# Shaping a minibinder against a transposase strand

A tyrosine on a β-strand of the Bacillaceae IS200/IS605 family transposase offers a binder two kinds of contact: a backbone to pair with and an aromatic ring to rest against.

Target sequence: MNGVHSNKYHVSFLQYHITFFTSSHILLNREEKDFIQTYFRNVSNRHEFKIVKMEIQEQQVKLIINCKTTHYIPNIIKALKGGSARFLHKEFPKTKLKNGGTLWDQRYFISTEEQKLKSLIMESKELP

Starting 64-residue minibinder: MKKYILTFKHGDEIVIMVFSDNDEQLEAHLRQFFPNEPLRIFENEKGELYLRVGDRELKIKVKD

Structure prediction before any mutation:
């Protein structure tokens, strides 16, 4: 009875720490990082999620995003990774890509907590 | 404090996710990846955790 007449609706606050890496031996230079940063901001606006924090390093992207329960995380990731790879190649066509021209490693790491993400990455042995 | 690790292939991506043992929104997080599929977490006789998603079973790895 109580749940029928109360505001039992509860809006979930979904914040994720996301990390993914360039494919082996691909290092991003400053111009490429700047391009990717601008691109990710555009993706966040188009898909209506918020980038709380963004750090783009030579081999690694770290993101903190805030999204809604109606968001579909694989679609967000595809827009970020797939889109940036496609448009980066168009903007910087001389960039050599390994493994058939793939910019990003196919894995991504996601957690609600930063420390657990760091631990998971180290256990994966995907860093030199 | 325990970590629950789930690794699975989704399209061309390999998703590696970690949850804490105190994540009360676990189903909501899983729905961000499996919005329209039945979800059930179960434990086998050896105490190993699995996520059943539709017809698939995905092992949940537990780390200290």

The binder's second strand paired with the target around that tyrosine, Tyr108, while its first helix lay against target Tyr16 and Ile73. All structures and effects on binding described here came from computation, not experiment. Each trial mutated the running best, and mutations were kept only when the variant came out ahead.

## The paired strand and its flanks

Trial 1 introduced I16L/S20Y/K63N. Binder Ile16 had paired with target Tyr108 and Ile110 and touched Arg107, Phe109 and Leu120; the other two positions made only glancing contacts. The variant came out far behind in the prediction. It could not be placed reliably, leaving no new contacts to interpret.

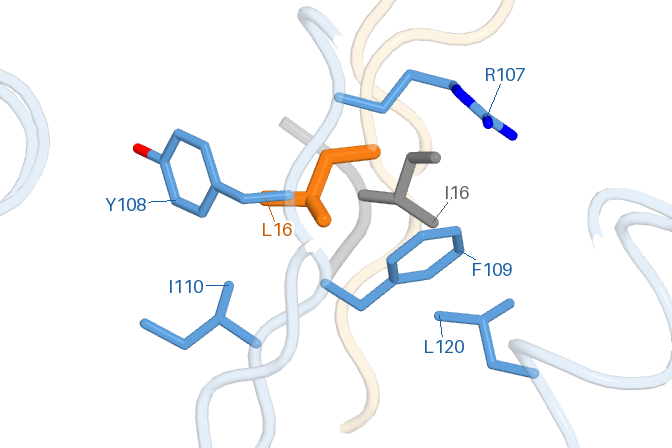
I16L overlaid on the earlier pose near target Arg107, Phe109 and Leu120, with the old side chain gray, the new one orange and target residues blue. Dashes in these pictures mark polar contacts in a single prediction; the text counts only contacts that most of the models share.

Trial 2, I16V/S20P/Q25K, changed the same isoleucine, along with binder Ser20, which grazed target Glu113, and binder Gln25, which grazed target Leu14. The modelled interface improved, and all three mutations were kept. Valine preserved the backbone pairing and the contact with target Phe109, proline rested on Glu113, and lysine found no steady partner. Valine's β-branched shape probably suited the strand, although its contribution was not isolated.

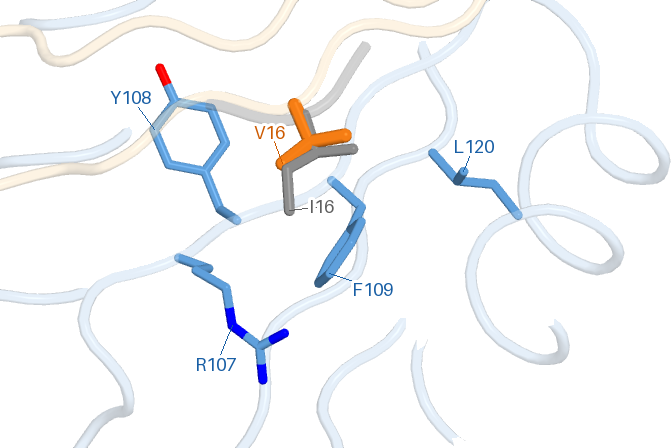
I16V beside target Arg107, Tyr108, Phe109 and Leu120.

In trial 3, H10Q/P20D/K61R replaced that proline, a histidine hydrogen-bonded to target Tyr72, and a lysine without steady contacts. This variant came out ahead in the prediction and became the running best. Glutamine still touched target Pro74, arginine brushed Leu127, and aspartate sat near the similarly charged Glu113. These contacts did not explain the gain.

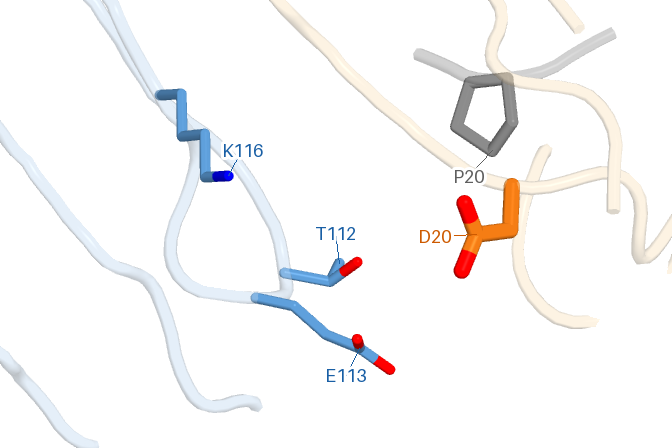
P20D near target Thr112, Glu113 and Lys116.

Trial 4 made I14V/V15L/F33A. The two strand residues had covered target Gln106 through Tyr108, and binder Phe33 had touched target Ile73, Pro74 and Ile110. The modelled interface deteriorated sharply, with no dependable binding arrangement. Removing the ring may have emptied a hydrophobic patch, though the strand mutations could also have mattered.

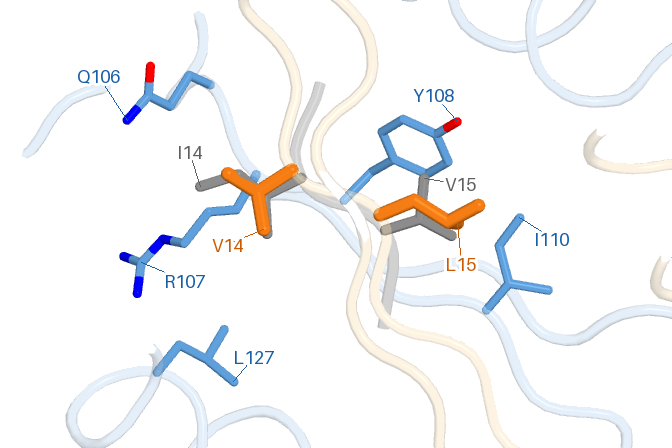
I14V/V15L alongside target Gln106, Arg107 and Tyr108.

Trial 5, D12T/P35I, altered binder loops where Asp12 made a backbone hydrogen bond to target Gln106 and Pro35 leaned on target Tyr72. The prediction put it behind. Threonine only grazed Gln106, isoleucine still met Tyr72, and binder Gln32 lost its packing against target Ile73, suggesting that altered loop geometry disturbed the helix.

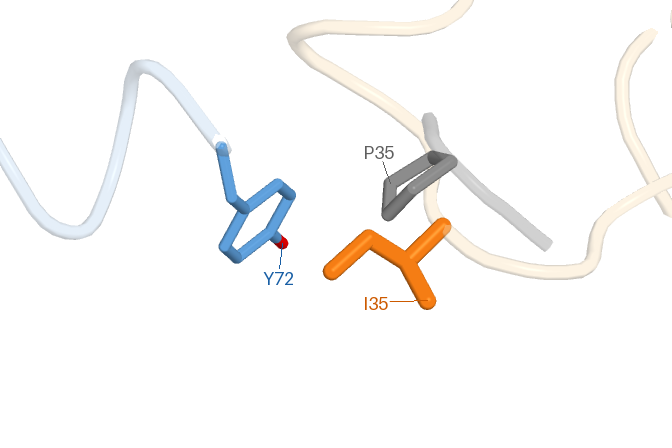
P35I beside target Tyr72, with the old binder overlaid on the new pose.

Trial 6 applied M17N/K63T to a methionine resting on target Ile110 and a lysine salt-bridged to target Glu123. A large deterioration of the modelled interface followed. The binder shifted, its His29 left target Thr112, asparagine scarcely reached Ile110, and threonine hydrogen-bonded to Glu123. A polar amide beside a hydrophobic residue and the lost salt bridge were both plausible costs.

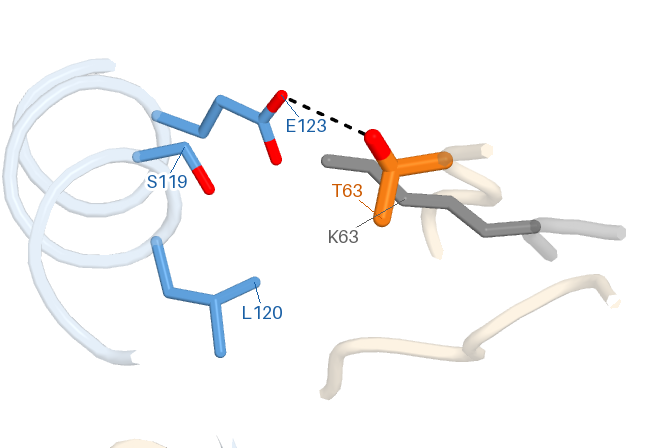
K63T near target Ser119, Leu120 and Glu123.

In trial 7, I5M/T7D/D20E changed residues that respectively lay against target Leu120, brushed Leu127 and neighbored Glu113. It came out behind in the prediction. Methionine only skimmed Leu120 and Glu123, aspartate made no lasting contact, and glutamate remained near a like charge. Looser hydrophobic packing may have contributed.

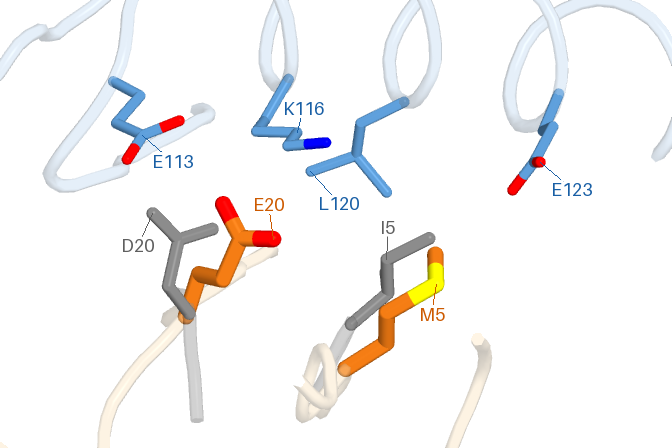
D20E and I5M with target Glu113, Lys116, Leu120 and Glu123.

## The helix and its neighbors

Trial 8 combined T7Y/M17W/Q32F. The threonine had grazed target Leu127 and the methionine had touched Ile110. Binder Gln32 had nestled among target Leu14, Tyr16, Thr69 and Ile73, hydrogen-bonding to the backbone of Lys68 and His71. The variant fell far behind in the prediction and had no reliable placement. Three aromatic replacements may have been too bulky.

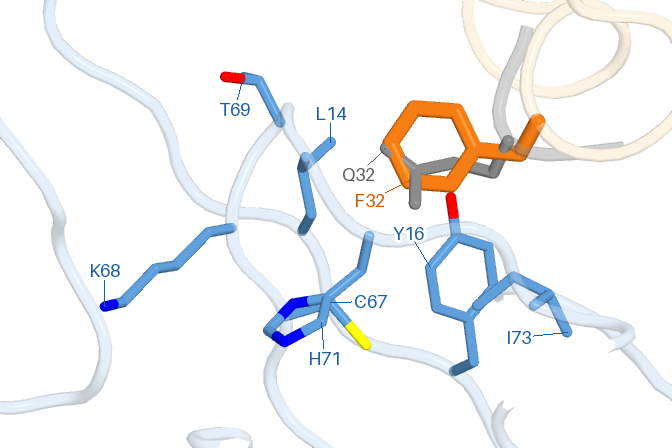
Q32F among target Leu14, Tyr16, Lys68, Thr69 and His71.

Trial 9, I5K/F33H, replaced the binder's hydrophobic contacts with target Leu120 and with the Ile73, Pro74 and Ile110 patch. The modelled interface deteriorated. Lysine formed a salt bridge with target Glu123, while histidine stayed on the patch and hydrogen-bonded to Tyr108. The new polar bonds apparently did not repay the loss of nonpolar surface.

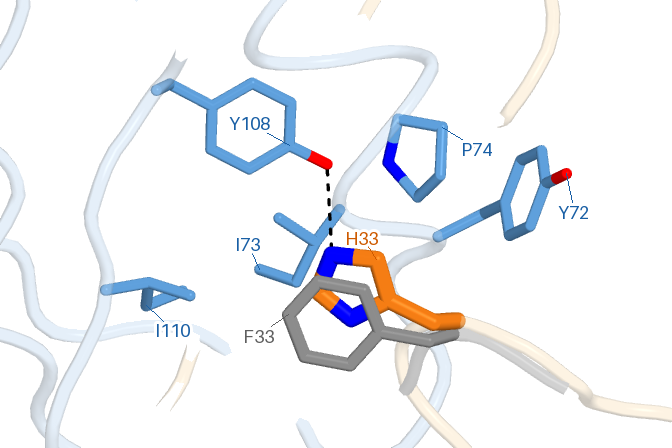
F33H beside target Ile73, Pro74, Tyr108 and Ile110.

Trial 10 tested I14L/H29N. Binder Ile14 had lain against target Gln106 and Arg107, and binder His29 against target Leu14, Tyr16 and Thr112. In the prediction, the pair came out far behind. Both positions kept their hydrogen bonds, but their packing narrowed to Arg107 and Tyr16, respectively. Side-chain fit seemingly outweighed contacts gained elsewhere with target Lys116 and Ser119.

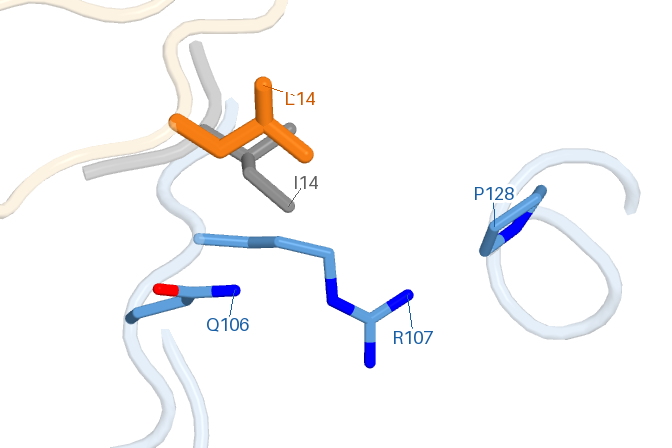
I14L near target Gln106, Arg107 and Pro128.

Trial 11, Q32F/F33Y, changed the glutamine bonded to the target backbone and the adjacent ring on target Ile110. The modelled interface deteriorated greatly. The new phenylalanine touched target Leu14 and Thr69 but lacked glutamine's hydrogen bonds; tyrosine bonded to Tyr108 but left Ile110. Either loss could have been responsible.

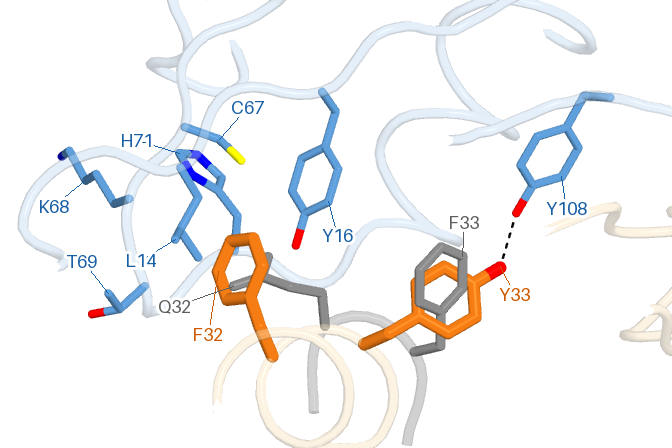
Q32F/F33Y with target Leu14, Lys68, Thr69, His71 and Tyr108.

In trial 12, D20S/F33R/R61K replaced binder Phe33 on its hydrophobic patch, plus residues near target Glu113 and Leu127. The prediction left this variant far behind. The binder shifted, and the new arginine reached target Pro74 and Tyr108 but abandoned both isoleucines. That loss probably outweighed serine's hydrogen bond to Glu113 and lysine's salt bridge with target Glu126.

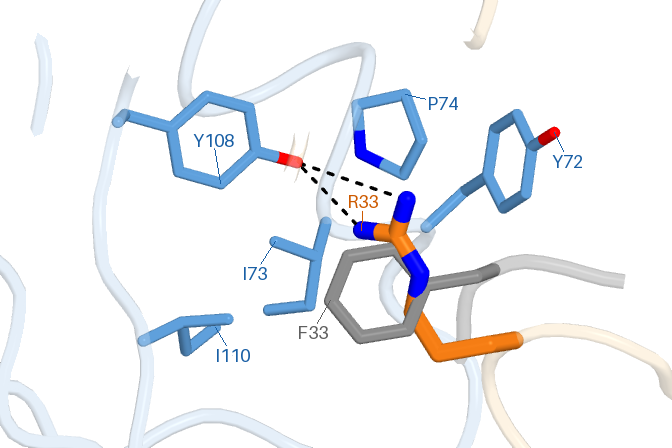
F33R near target Ile73, Pro74, Tyr108 and Ile110.

Trial 13 introduced D20A/Q32E/P35A at positions facing target Glu113, the backbone of Lys68 and His71, and Tyr72, respectively. The modelled interface deteriorated severely, and no trustworthy arrangement emerged. Charged glutamate cannot donate hydrogen bonds as glutamine's amide does, which offered one possible explanation.

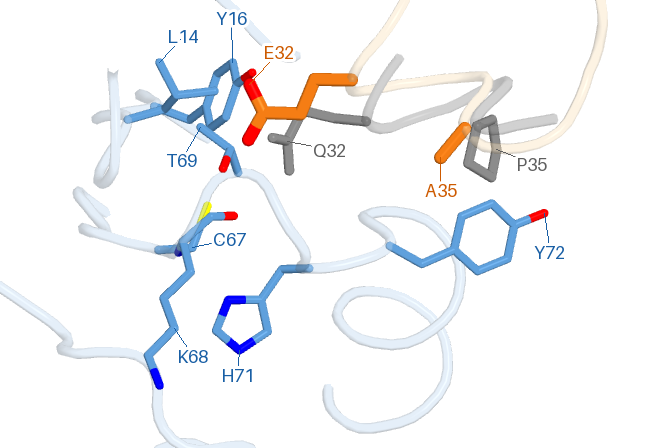
Q32E/P35A overlaid on the earlier pose near target Lys68, His71 and Tyr72.

## The strand's side chains and the preceding turn

Trial 14, Q10F/M17R/D20Q, altered residues lying by target Pro74, Ile110 and Glu113. It came out far behind in the prediction, with its position on the target uncertain. Arginine's charge may have been poorly accommodated beside Ile110.

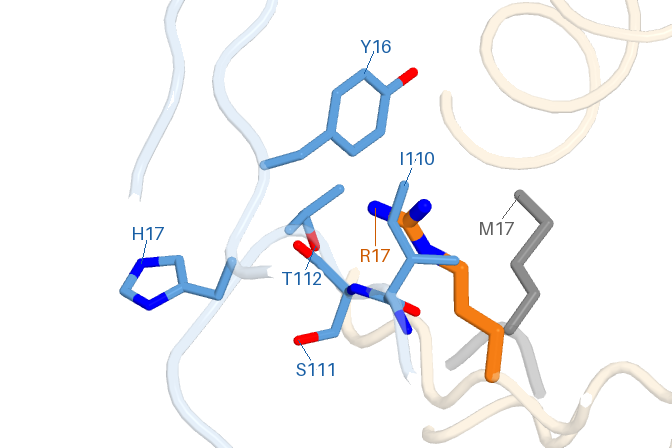
M17R overlaid on the earlier pose near target Tyr16, Ile110 and Thr112.

Trial 15 made I5L/E13D/V16A. Binder Glu13 had touched target Ile77, Lys81 and Tyr108, salt-bridging the lysine; the other residues had met target Leu120 and Phe109. Here the modelled interface deteriorated markedly. The binder shifted, and aspartate kept the salt bridge but lost packing against Ile77 and Lys81, while leucine and alanine retained their partners. Aspartate's shorter reach or alanine's weaker strand preference may have been the cause.

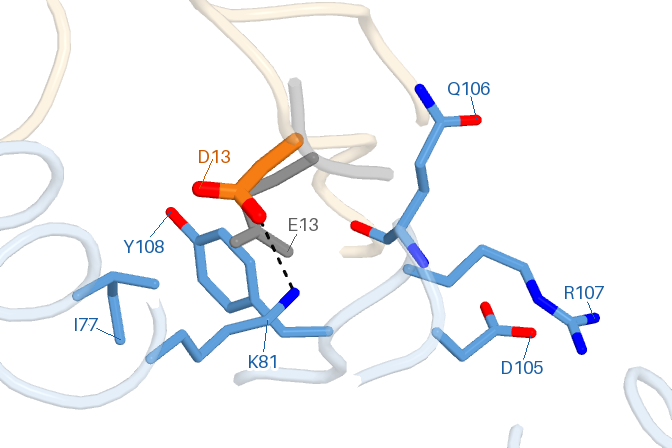
E13D beside target Ile77, Lys81 and Tyr108.

Trial 16, G11D/M17A, replaced a loop glycine without steady contacts and the methionine on target Ile110. The variant came out ahead in the prediction, and both mutations were kept. Aspartate brushed target Pro74 and alanine only grazed Ile110. Binder Phe33 lost its contact with Pro74, but binder Val18 gained a backbone hydrogen bond with target Thr112. A small nonpolar side chain may have let the strands pair further, though neither mutation was tested alone.

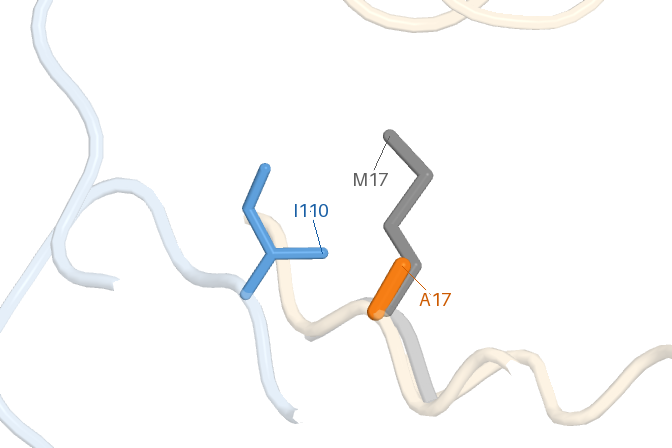
M17A beside target Ile110.

## The whole interface

Trial 16 gave the overall best design, which carried H10Q/G11D/I16V/M17A/S20D/Q25K/K61R. It came out far ahead of the start in the prediction, with a confidently modelled interface.

Final sequence: MKKYILTFKQDDEIVVAVFDDNDEKLEAHLRQFFPNEPLRIFENEKGELYLRVGDRELKIRVKD

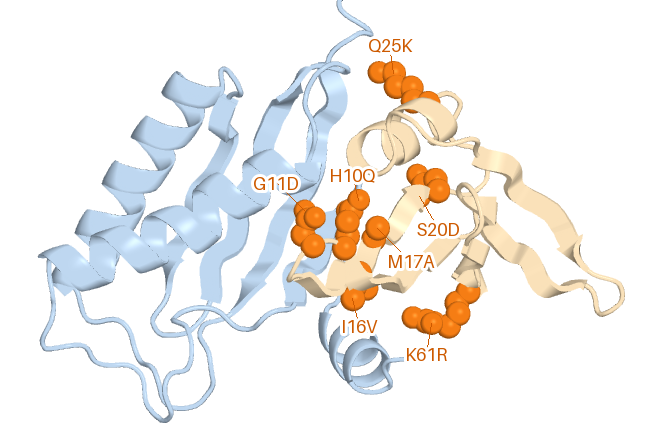
The final complex, with the target pale blue, the binder pale orange and side chains that differ from the start as orange spheres.

The predictions favored a binder strand pairing with the target from Gln106 to Thr112, with β-branched residues at binder positions 14, 16 and 18, alanine at 17, and a glutamate at 13 reaching target Lys81. On the binder helix, they favored His29 against target Tyr16, the Gln32 amide bonded to the target backbone, and a nonpolar Phe33 against target Ile73 and Ile110.

Because mutations always came in groups, these preferences remain inferences. The predictions disfavored designs that put polar, charged or very bulky residues at binder position 17, shortened Glu13 or His29, replaced Gln32, or traded the hydrophobic ring of Phe33 for an extra hydrogen bond.